Fitting an antibody to a charged site on an XRE family regulator

A surface that mixes charged side chains, nonpolar ones and exposed backbone poses a problem of balance: a binder must cover the nonpolar parts while giving partners to the polar groups it takes out of water. The site considered here, formed by helices and loops of an XRE family transcriptional regulator from Bacillota, is such a surface.

The target sequence is: MSSTNYDTAKIKLERARQGKSIVQLAEEANLSPKTVIRIEHNKVIPRPQTVGKIAAALGKDIEEFIILETD

The starting antibody Fv is: VH: QVELVQSGAEVKKPGESLKISCKGSGYTFTNSSIGWVRQAPGKGLEWMGIIKLSRGTTRYSPSFQGQVTISADKSISTAYLQWSSLKASDTAMYYCARGAEGSFVYLYDYWGQGTLVTVSS VL: DIALTQPASVSGSPGQSITISCTGTSSDIGNYDFVSWYQQHPGKAPKLMIYEVDERPSGVSNRFSGSKSGNTASLTISGLQAEDEADYYCSSVRIRKRILVFGGGTKLTVL

In silico complex, binder last:
Amino acid sequence: MSSTNYDTAKIKLERARQGKSIVQLAEEANLSPKTVIRIEHNKVIPRPQTVGKIAAALGKDIEEFIILETD
Amino acid sequence: QVELVQSGAEVKKPGESLKISCKGSGYTFTNSSIGWVRQAPGKGLEWMGIIKLSRGTTRYSPSFQGQVTISADKSISTAYLQWSSLKASDTAMYYCARGAEGSFVYLYDYWGQGTLVTVSS
Amino acid sequence: DIALTQPASVSGSPGQSITISCTGTSSDIGNYDFVSWYQQHPGKAPKLMIYEVDERPSGVSNRFSGSKSGNTASLTISGLQAEDEADYYCSSVRIRKRILVFGGGTKLTVL
């Protein structure tokens, strides 16, 4: 089980800011649209590489979507 | 068919400059990153830094910040590592490596063959 | 900063299983899933064997597996073969600094 947590709300917001549909983001990230939907709706805990592909398609670094441990 | 081809071995003297190259082919060069890794003779791997090719942004290990320059020429799919003034302690094998698709900071799925740099008087 | 700690050497006989450890901090290993393992034969470039703690790239034998517990990641090689004799390096990412760090490396000797 992954120990890394991601800010999926931030992913969705950035996709929307760029005016990209879920299908368009999925295509650019080389992922299925279902995978993107499940991530944005917190239905799965994604692997780092999957979030990295989404980040790259959004022109961002994966670190921008990682929830950093503070405690 | 991803391939990273590095420039040939170099024999230099202390104080000389050097720029070595890493040419990527078989993928869209600007969609990924190139990291540089040093390995002194008989020693382990040391991460030197990375260039993210979409915007040309760089990051360096603290140990190498200010010691080398990482750059790229996107028009010829080539990344570079350069020194303005070599030291004997720069003698090492230098590898370039491609960050895996969508991830630039934590895995290198393809590596160049290495460039041996020998610095001696 | 402090490198990831690996044993200097490990040995095993053909057919056995061996484990190589990689110990760091919670920021290096415990809190995140960015551990990778690289195999390096003499005179050759490193080859990615494991990423994201326990994922294998295409073409890597299922004899290689990865795991972590707390701040220690482990590479396990089952059914040890002569060609597994090589140096092995772990790596992780220091997320806040956005840099990669390697462990010191482990020399695996087969018999």
């Amino acid at each position: 089980m992954s120990s890394t947590n991601y800010d999926t709300a931030k992913i969705k917001l950035e996709r929307a800011r760029q005016g990209k549909s879920i299908v368009q983001l999925a295509e650019e990230a080389n992922l299925s649209p279902k995978t993107v939907i499940r991530i944005e709706h917190n239905k799965v805990i994604p692997r780092p590489q999957t979030v990295g592909k989404i980040a790259a398609a959004l022109g961002k670094d994966i670190e921008e979507f990682i929830i950093l441990e503070t405690d | 068919q991803v391939e990273l081809v590095q420039s040939g071995a170099e024999v230099k003297k202390p104080g000389e400059s050097l720029k070595i190259s890493c040419k990527g082919s078989g993928y869209t060069f600007t969609n990924s990153s190139i990291g540089w890794v040093r390995q002194a003779p008989g020693k382990g791997l040391e991460w030197m830094g990375i260039i993210k090719l979409s915007r040309g942004t760089t990051r360096y290990s603290p140990s190498f910040q200010g010691q080398v320059t990482i750059s790229a020429d996107k028009s010829i799919s080539t990344a570079y590592l350069q020194w303005s003034s070599l030291k004997a302690s720069d003698t090492a094998m230098y590898y370039c490596a491609r960050g895996a698709e969508g991830s630039f900071v934590y895995l290198y799925d393809y590596w160049g063959q290495g460039t041996l740099v020998t610095v001696s008087s | 900063d402090i490198a990831l700690t690996q044993p200097a050497s490990v040995s095993g006989s053909p057919g056995q299983s061996i484990t190589i450890s990689c110990t760091g901090t919670s920021s290096d290993i415990g809190n995140y899933d960015f551990v990778s393992w690289y195999q390096q034969h003499p005179g050759k470039a490193p080859k990615l064997m494991i990423y994201e703690v326990d994922e294998r790239p295409s073409g890597v034998s299922n004899r290689f597996s990865g795991s972590k517990s707390g701040n220690t990641a482990s590479l396990t090689i089952s059914g040890l073969q002569a060609e597994d004799e090589a140096d092995y390096y772990c790596s992780s990412v220091r997320i806040r600094k956005r840099i990669l760090v390697f462990g010191g490396g482990t020399k695996l000797t087969v018999l």

All structures and outcomes here are predictions from a modeled interface, not measurements. Heavy and light chain residues carry the prefixes H: and L:, target residues have none, and numbering runs sequentially along each chain. Each mutant is compared with its parent, the best design so far, and its changes carry forward only if it improves on that parent.

The first mutant is L:F34I, in CDR-L1, where the phenylalanine lies against P48 and I66. The change is predicted to weaken binding. Isoleucine only grazes P48, and neighboring L:D33 loses hydrogen bonds to T4 and packing on S3, although H:V105 gains contact with I62. The shorter, branched side chain probably cannot span the nonpolar patch as the ring does.

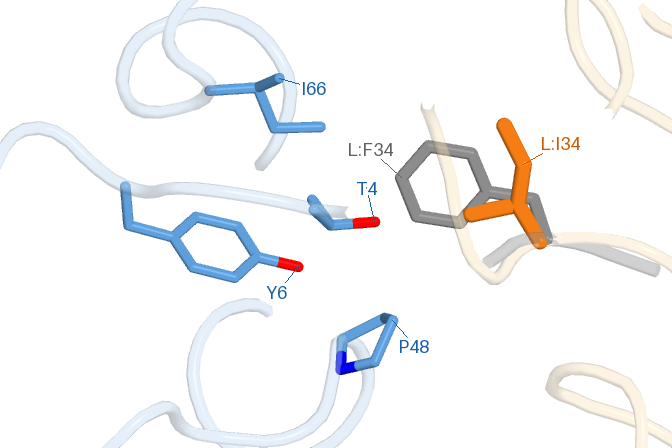
L:F34I is shown with the old side chain gray, the new one orange, and target residues T4, Y6, P48 and I66 blue. Throughout, dashed lines are the polar contacts of just the one model drawn; the text counts only contacts that most of the models share.

L:F34W/L:I95Y enlarges that ring and replaces a CDR-L3 isoleucine that rests on I66 and L68. The pair is strongly disfavored by the calculation. No reliable binding pose emerges. Two bulkier residues may crowd I66, but their effects cannot be separated.

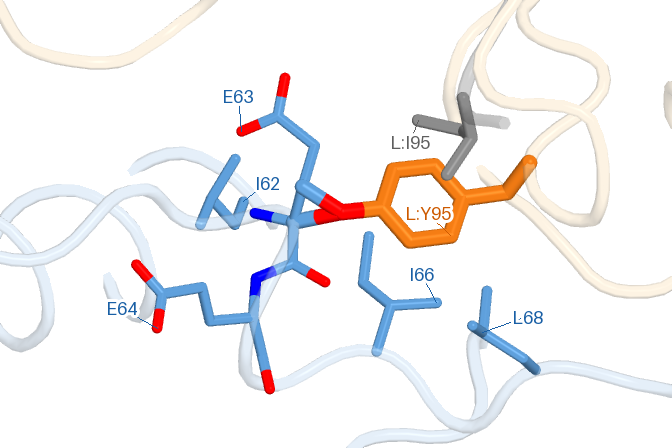
L:I95Y is shown near I62, E63, E64, I66 and L68.

H:V105G/L:F34S removes a CDR-H3 side chain with no stable target contact and puts a small polar residue in place of the ring on P48 and I66. Affinity is expected to fall sharply. The model cannot place this antibody with confidence, plausibly because serine leaves the nonpolar patch uncovered and glycine loosens its loop.

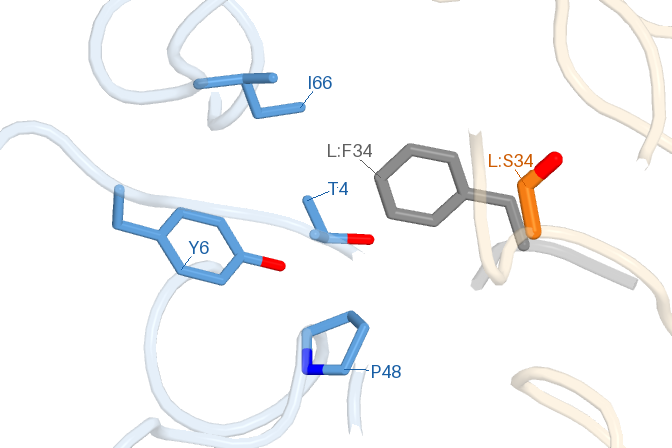
L:F34S is overlaid on the parent's pose beside T4, Y6, P48 and I66.

In H:R55T/H:F104Y/L:D33L/L:F34I, the old arginine brushes G59, H:F104 has no settled partner, L:D33 hydrogen-bonds to S2, S3 and T4, and L:F34 covers its patch. The combination is expected to hurt greatly. Its pose is uncertain. Leucine cannot make the aspartate's side-chain hydrogen bonds, which may compound the cost of L:F34I.

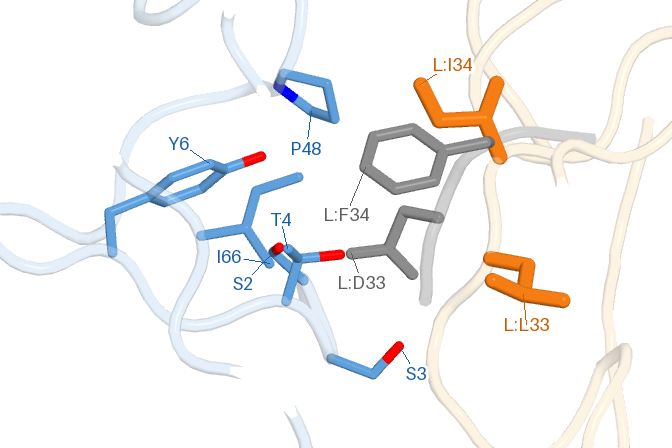
L:D33L/L:F34I is overlaid on the parent's pose near S2, S3, T4, P48 and I66.

L:D28N/L:N31R alters two CDR-L1 residues, of which only L:N31 steadily touches the target, at E69. Predicted binding is about the same. The arginine lies against E69 without forming a salt bridge, and L:N28 remains unengaged. Adding positive charge near an acid does not ensure that the two pair up.

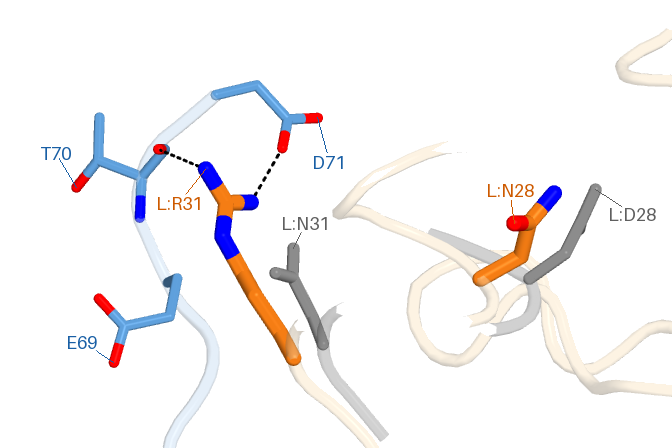
L:D28N/L:N31R is shown with E69, T70 and D71.

H:R55Y/L:Y32L/L:D33N/L:E55F revisits the arginine near G59 and the aspartate at S2 to T4. It also replaces L:Y32, which touches I66 and bonds to the E69 backbone, and L:E55, a CDR-L2 salt-bridge partner of R47. The mutant is expected to reduce affinity. H:Y55 gains a hydrogen bond to the G59 backbone, but L:L32 merely skims T4, L:N33 keeps only S3 packing and a backbone bond to T4, and L:F55 meets R47 without a charge. The polar losses probably outweigh the gain.

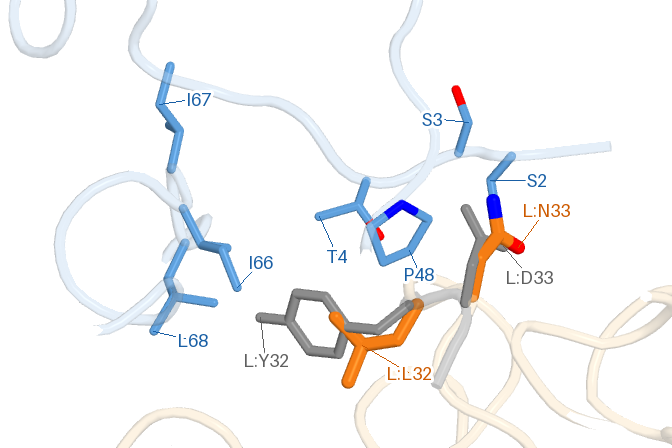
L:Y32L/L:D33N is shown among S2, S3, T4, P48, I66 and L68.

H:G102D adds an acid where CDR-H3 passes lightly over G52, K53 and A56. The calculation is essentially indifferent. The aspartate finds no lasting partner. Elsewhere H:R55 pairs with D61, H:S103 bonds to the A56 backbone and L:F34 reaches I62, yet these contacts bring no net benefit.

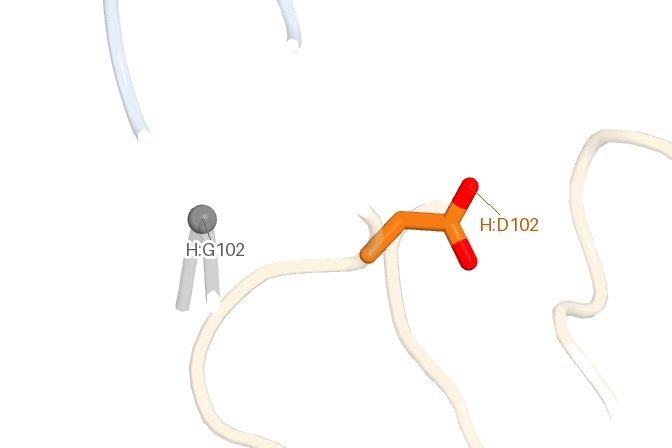
H:G102D is shown with the parent overlaid on the new pose and no target residue close enough to draw.

H:R59Y/L:E55L replaces an unengaged CDR-H2 arginine and the glutamate paired with R47. Little change in affinity is expected. The tyrosine just reaches D61, while the leucine keeps contact with R47 but gives up the salt bridge. That bridge may be dispensable because L:E52 and L:D54 also pair with R47 in the parent.

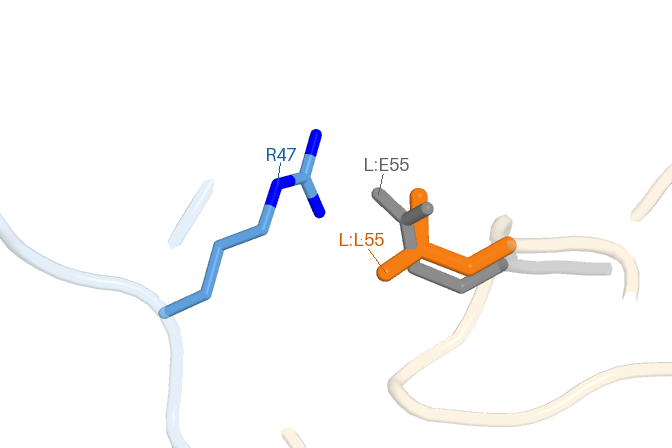
L:E55L is shown beside R47.

H:L107W enlarges a CDR-H3 leucine that makes no consistent contact with the target. The change is predicted to strengthen binding, and this mutant becomes the parent. Tryptophan settles against Q49 on a target helix. Its broad ring probably closes a gap that leucine is too small to fill.

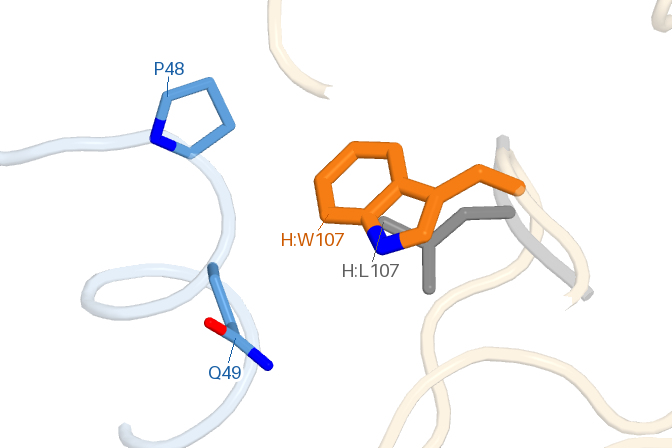
H:L107W is shown with P48 and Q49.

H:E101P/H:Y106K/H:W107P/L:R98K alters both CDR3 loops. In the parent, H:E101 grazes Q49, H:Y106 lies on I62 and E63 and bonds to the latter, H:W107 rests on Q49, and L:R98 pairs with D61 while touching E63. The calculation disfavors the set. H:P101 meets A56, but H:K106 only brushes Q49, H:P107 is disengaged, and L:K98 retains E63 without the D61 bridge. Losing the aromatic contacts and the charge pair is the likely cost.

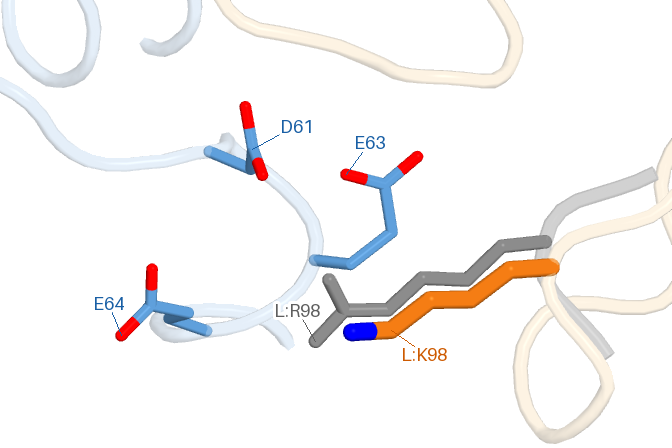
L:R98K is shown with D61, E63 and E64.

L:Y32L/L:V93A replaces the tyrosine that lies on I66 and E69 and bonds to the E69 backbone, and trims a CDR-L3 valine with no regular target contact. The pair is expected to enhance affinity and is carried forward. Leucine makes only glancing contact with S3 and T4, and CDR-L1 sheds other contacts with S3, E69 and D71. Meanwhile H:R59 gains salt bridges to D61 and E63, and H:E101 meets K53. The smaller residues may let the antibody settle toward its heavy chain, though neither can be credited alone.

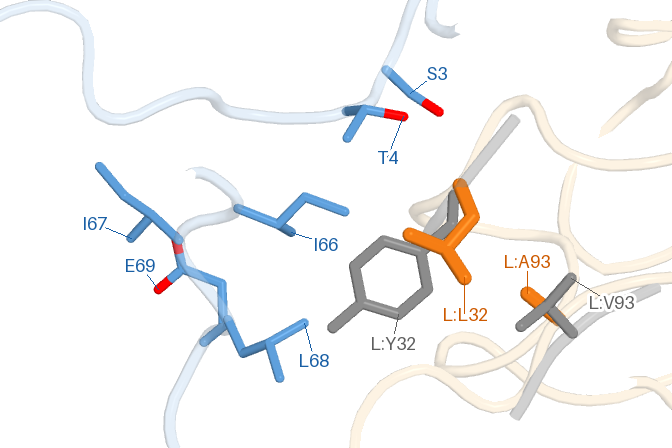
L:Y32L/L:V93A is shown near S3, T4, I66, L68 and E69.

H:R55N/H:R59N/L:D33Q/L:E52T neutralizes four charges. Both arginines now pair with D61, with H:R55 also bonding to G59 and H:R59 to E63. L:D33 holds S2 to T4, and L:E52 lies along R47 and P48 while bonding to the Q49 backbone. Binding is predicted to be much weaker. No dependable pose is found, perhaps because polar anchors disappear from several parts of the site at once.

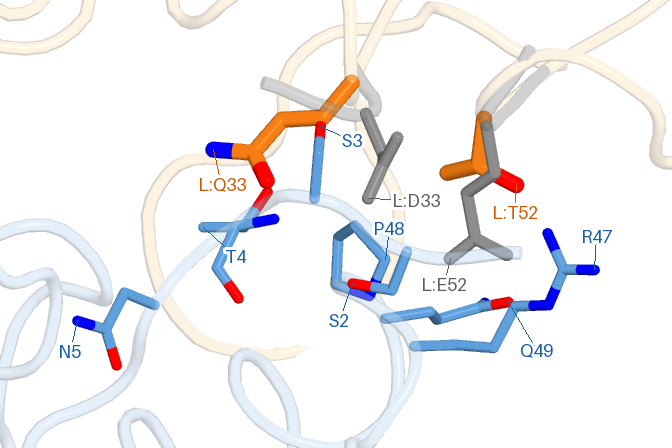
L:D33Q/L:E52T is overlaid on the parent's pose near S2, S3, T4, R47, P48 and Q49.

H:E101Y/L:D33E replaces a glutamate now salt-bridged to K53 and lengthens the aspartate at S2 to T4 by one carbon. The calculation heavily disfavors this mutant. Its binding geometry is unresolved. Since L:E33 keeps the charge, reach may matter there, although loss of the K53 bridge could also be responsible.

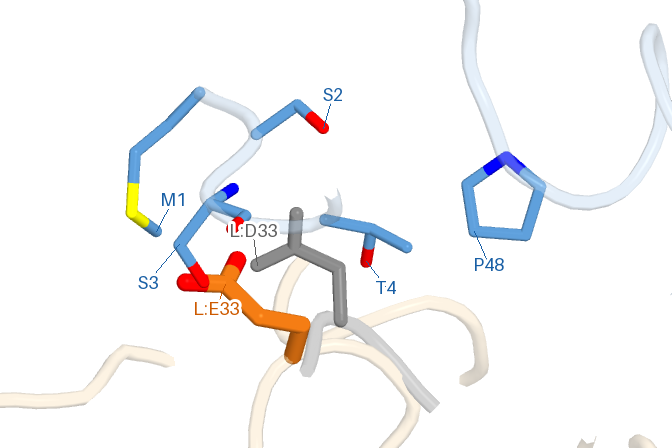
L:D33E is overlaid on the parent's pose beside M1, S2, S3, T4 and P48.

H:E101H/L:F34L/L:D54Q/L:R96W changes the partner of K53, the ring on P48, I62 and I66, an acid paired with R47, and an arginine that touches L68 and bonds to the E69 backbone. A large loss of affinity is expected. Without a trustworthy pose the cause is unclear, but the result fits a need for phenylalanine at L:34.

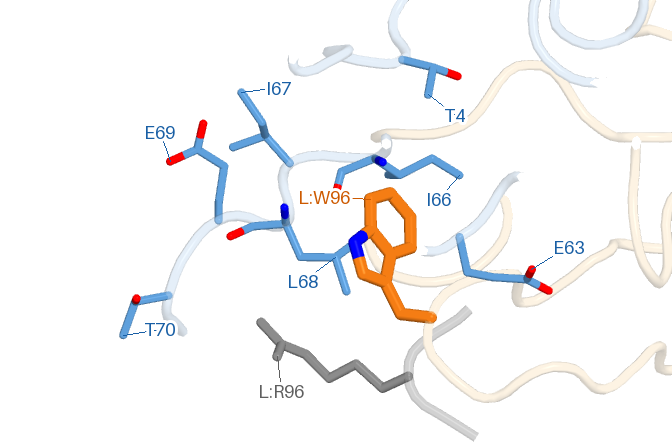
L:R96W is overlaid on the parent's pose near I66, I67, L68, E69 and T70.

L:K97E reverses the charge of a CDR-L3 lysine that has no steady partner on the target. It is predicted to weaken binding. The glutamate is equally unengaged, but L:G30 loses a backbone bond to S3 and L:D33 lets go of S2, while L:N31 gains a bond to E69. The effect appears to be indirect.

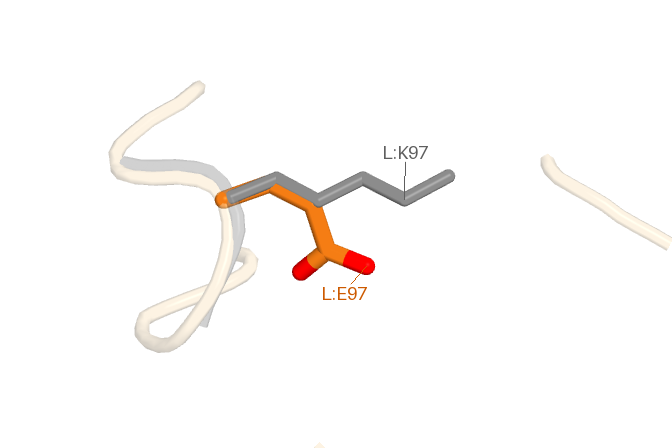
L:K97E is shown with no target residue close enough to draw.

H:N31S/L:N31Q/L:E55R/L:K97E combines that reversal with changes to an unengaged CDR-H1 asparagine, a CDR-L1 asparagine now skimming S3 and T4, and a glutamate paired with R47. The calculation favors this mutant, which becomes the parent. L:Q31 lies against L68 and E69 and bonds to the E69 backbone, while H:S103 bonds to the backbone at G52 and A56. Against this, H:R59 loses its salt bridges, H:E101 eases off K53, and L:R55 touches R47 despite their like charges. Glutamine's longer reach and the backbone bonds may outweigh these costs, but no single change is shown to help.

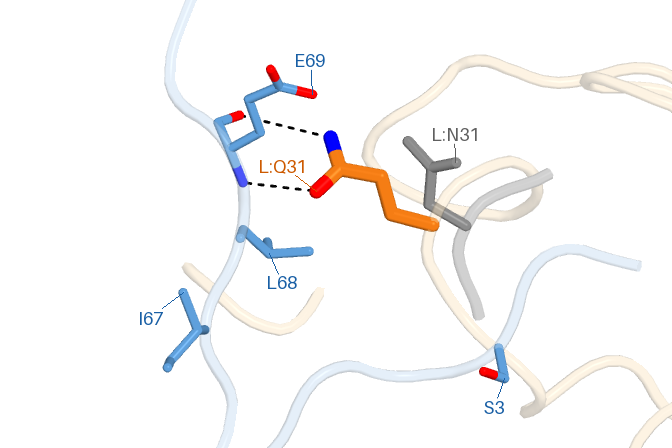
L:N31Q is shown with S3, I67, L68 and E69.

H:E101D/L:R98G shortens a glutamate that now only grazes K53 and removes the arginine side chain spanning D61 and E63. The pair is expected to hurt. H:D101 bridges to K53, H:R59 regains its bridges and H:F104 meets P48, but the glycine scarcely reaches E63 and H:S103 loses its bonds to G52 and A56. The new charge pairs apparently do not repay these losses.

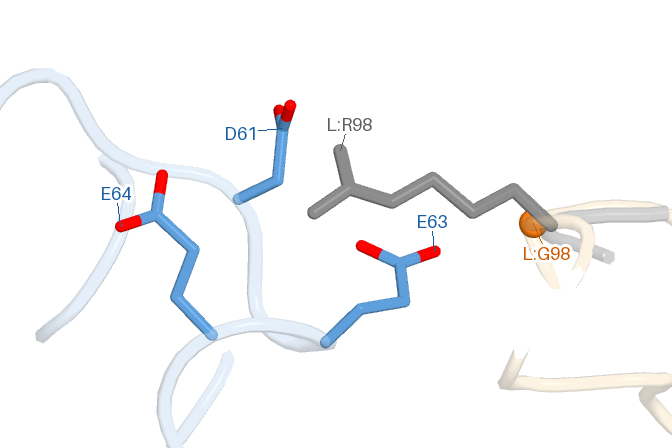
L:R98G is shown with D61, E63 and E64.

H:E101D/H:G102N/L:Q31H/L:D33N alters two CDR-H3 residues in faint contact with G52, K53 and A56, the glutamine on L68 and E69, and the aspartate on S3 and T4. It is expected to reduce affinity. H:D101 and L:H31 make only marginal contacts, H:N102 has no stable one, and L:N33 trades S3 and T4 for P48. H:R59 pairs with D61 and E63 again, but H:S103 loses bonds to G52 and K60. Poorer hydrogen bonding to the target backbone is a plausible cause.

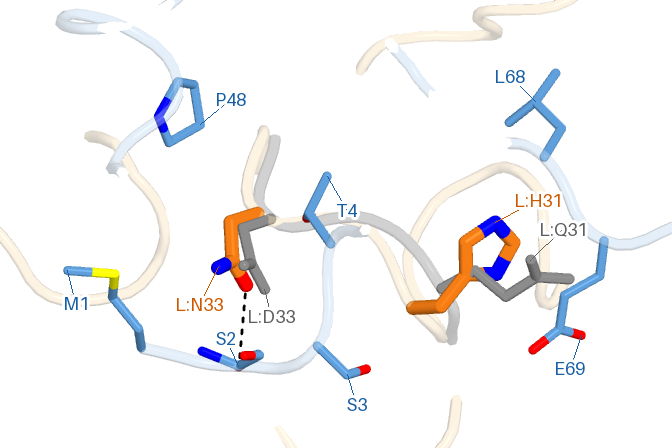
L:Q31H/L:D33N is shown near S2, S3, T4, P48, L68 and E69.

The best design overall is therefore H:N31S/H:L107W/L:N31Q/L:Y32L/L:E55R/L:V93A/L:K97E, which has a confidently modeled interface and is predicted to bind far better than the start.

Its sequence is: VH: QVELVQSGAEVKKPGESLKISCKGSGYTFTSSSIGWVRQAPGKGLEWMGIIKLSRGTTRYSPSFQGQVTISADKSISTAYLQWSSLKASDTAMYYCARGAEGSFVYWYDYWGQGTLVTVSS VL: DIALTQPASVSGSPGQSITISCTGTSSDIGQLDFVSWYQQHPGKAPKLMIYEVDRRPSGVSNRFSGSKSGNTASLTISGLQAEDEADYYCSSARIRERILVFGGGTKLTVL

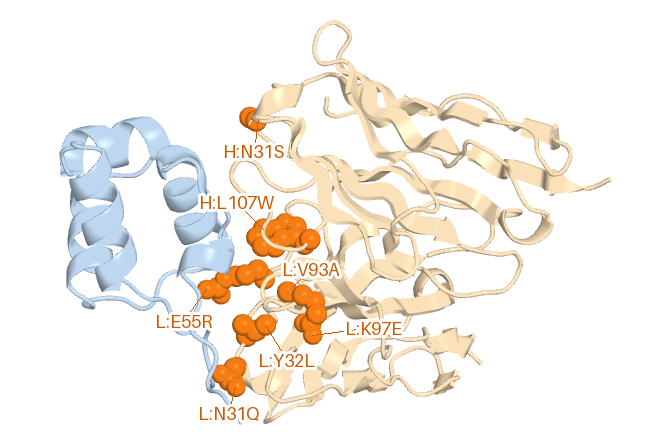
The final complex is shown with the target pale blue, the antibody pale orange, and side chains that differ from the start as orange spheres.

For this target, the predictions favor a nonpolar center surrounded by well-placed polar groups. L:F34 covers P48, I62 and I66, supported by L:I95 on I66. Every mutant that replaces this phenylalanine is disfavored, though only isoleucine is tested alone. Beside it, a short acid at L:33 suits the segment around S3 and T4; leucine, asparagine, glutamine and glutamate all fare worse, always in company with other changes.

Around that center, the calculation favors tryptophan at H:107 against Q49, the only gain traced to a single change. Glutamine at L:31, leucine at L:32 and alanine at L:93 are favored within their combinations. The preferred model meets D61 and E63 with basic H:K52, H:R55 and L:R98 plus the ring of H:Y106, pairs R47 with acidic L:E52, and sets H:S103 against the target backbone. L:55 need not be acidic. The predictions argue against resizing L:F34, replacing L:D33, shortening L:R98 or stripping several polar anchors together, and they do not reward extra salt bridges that come at the expense of backbone hydrogen bonds.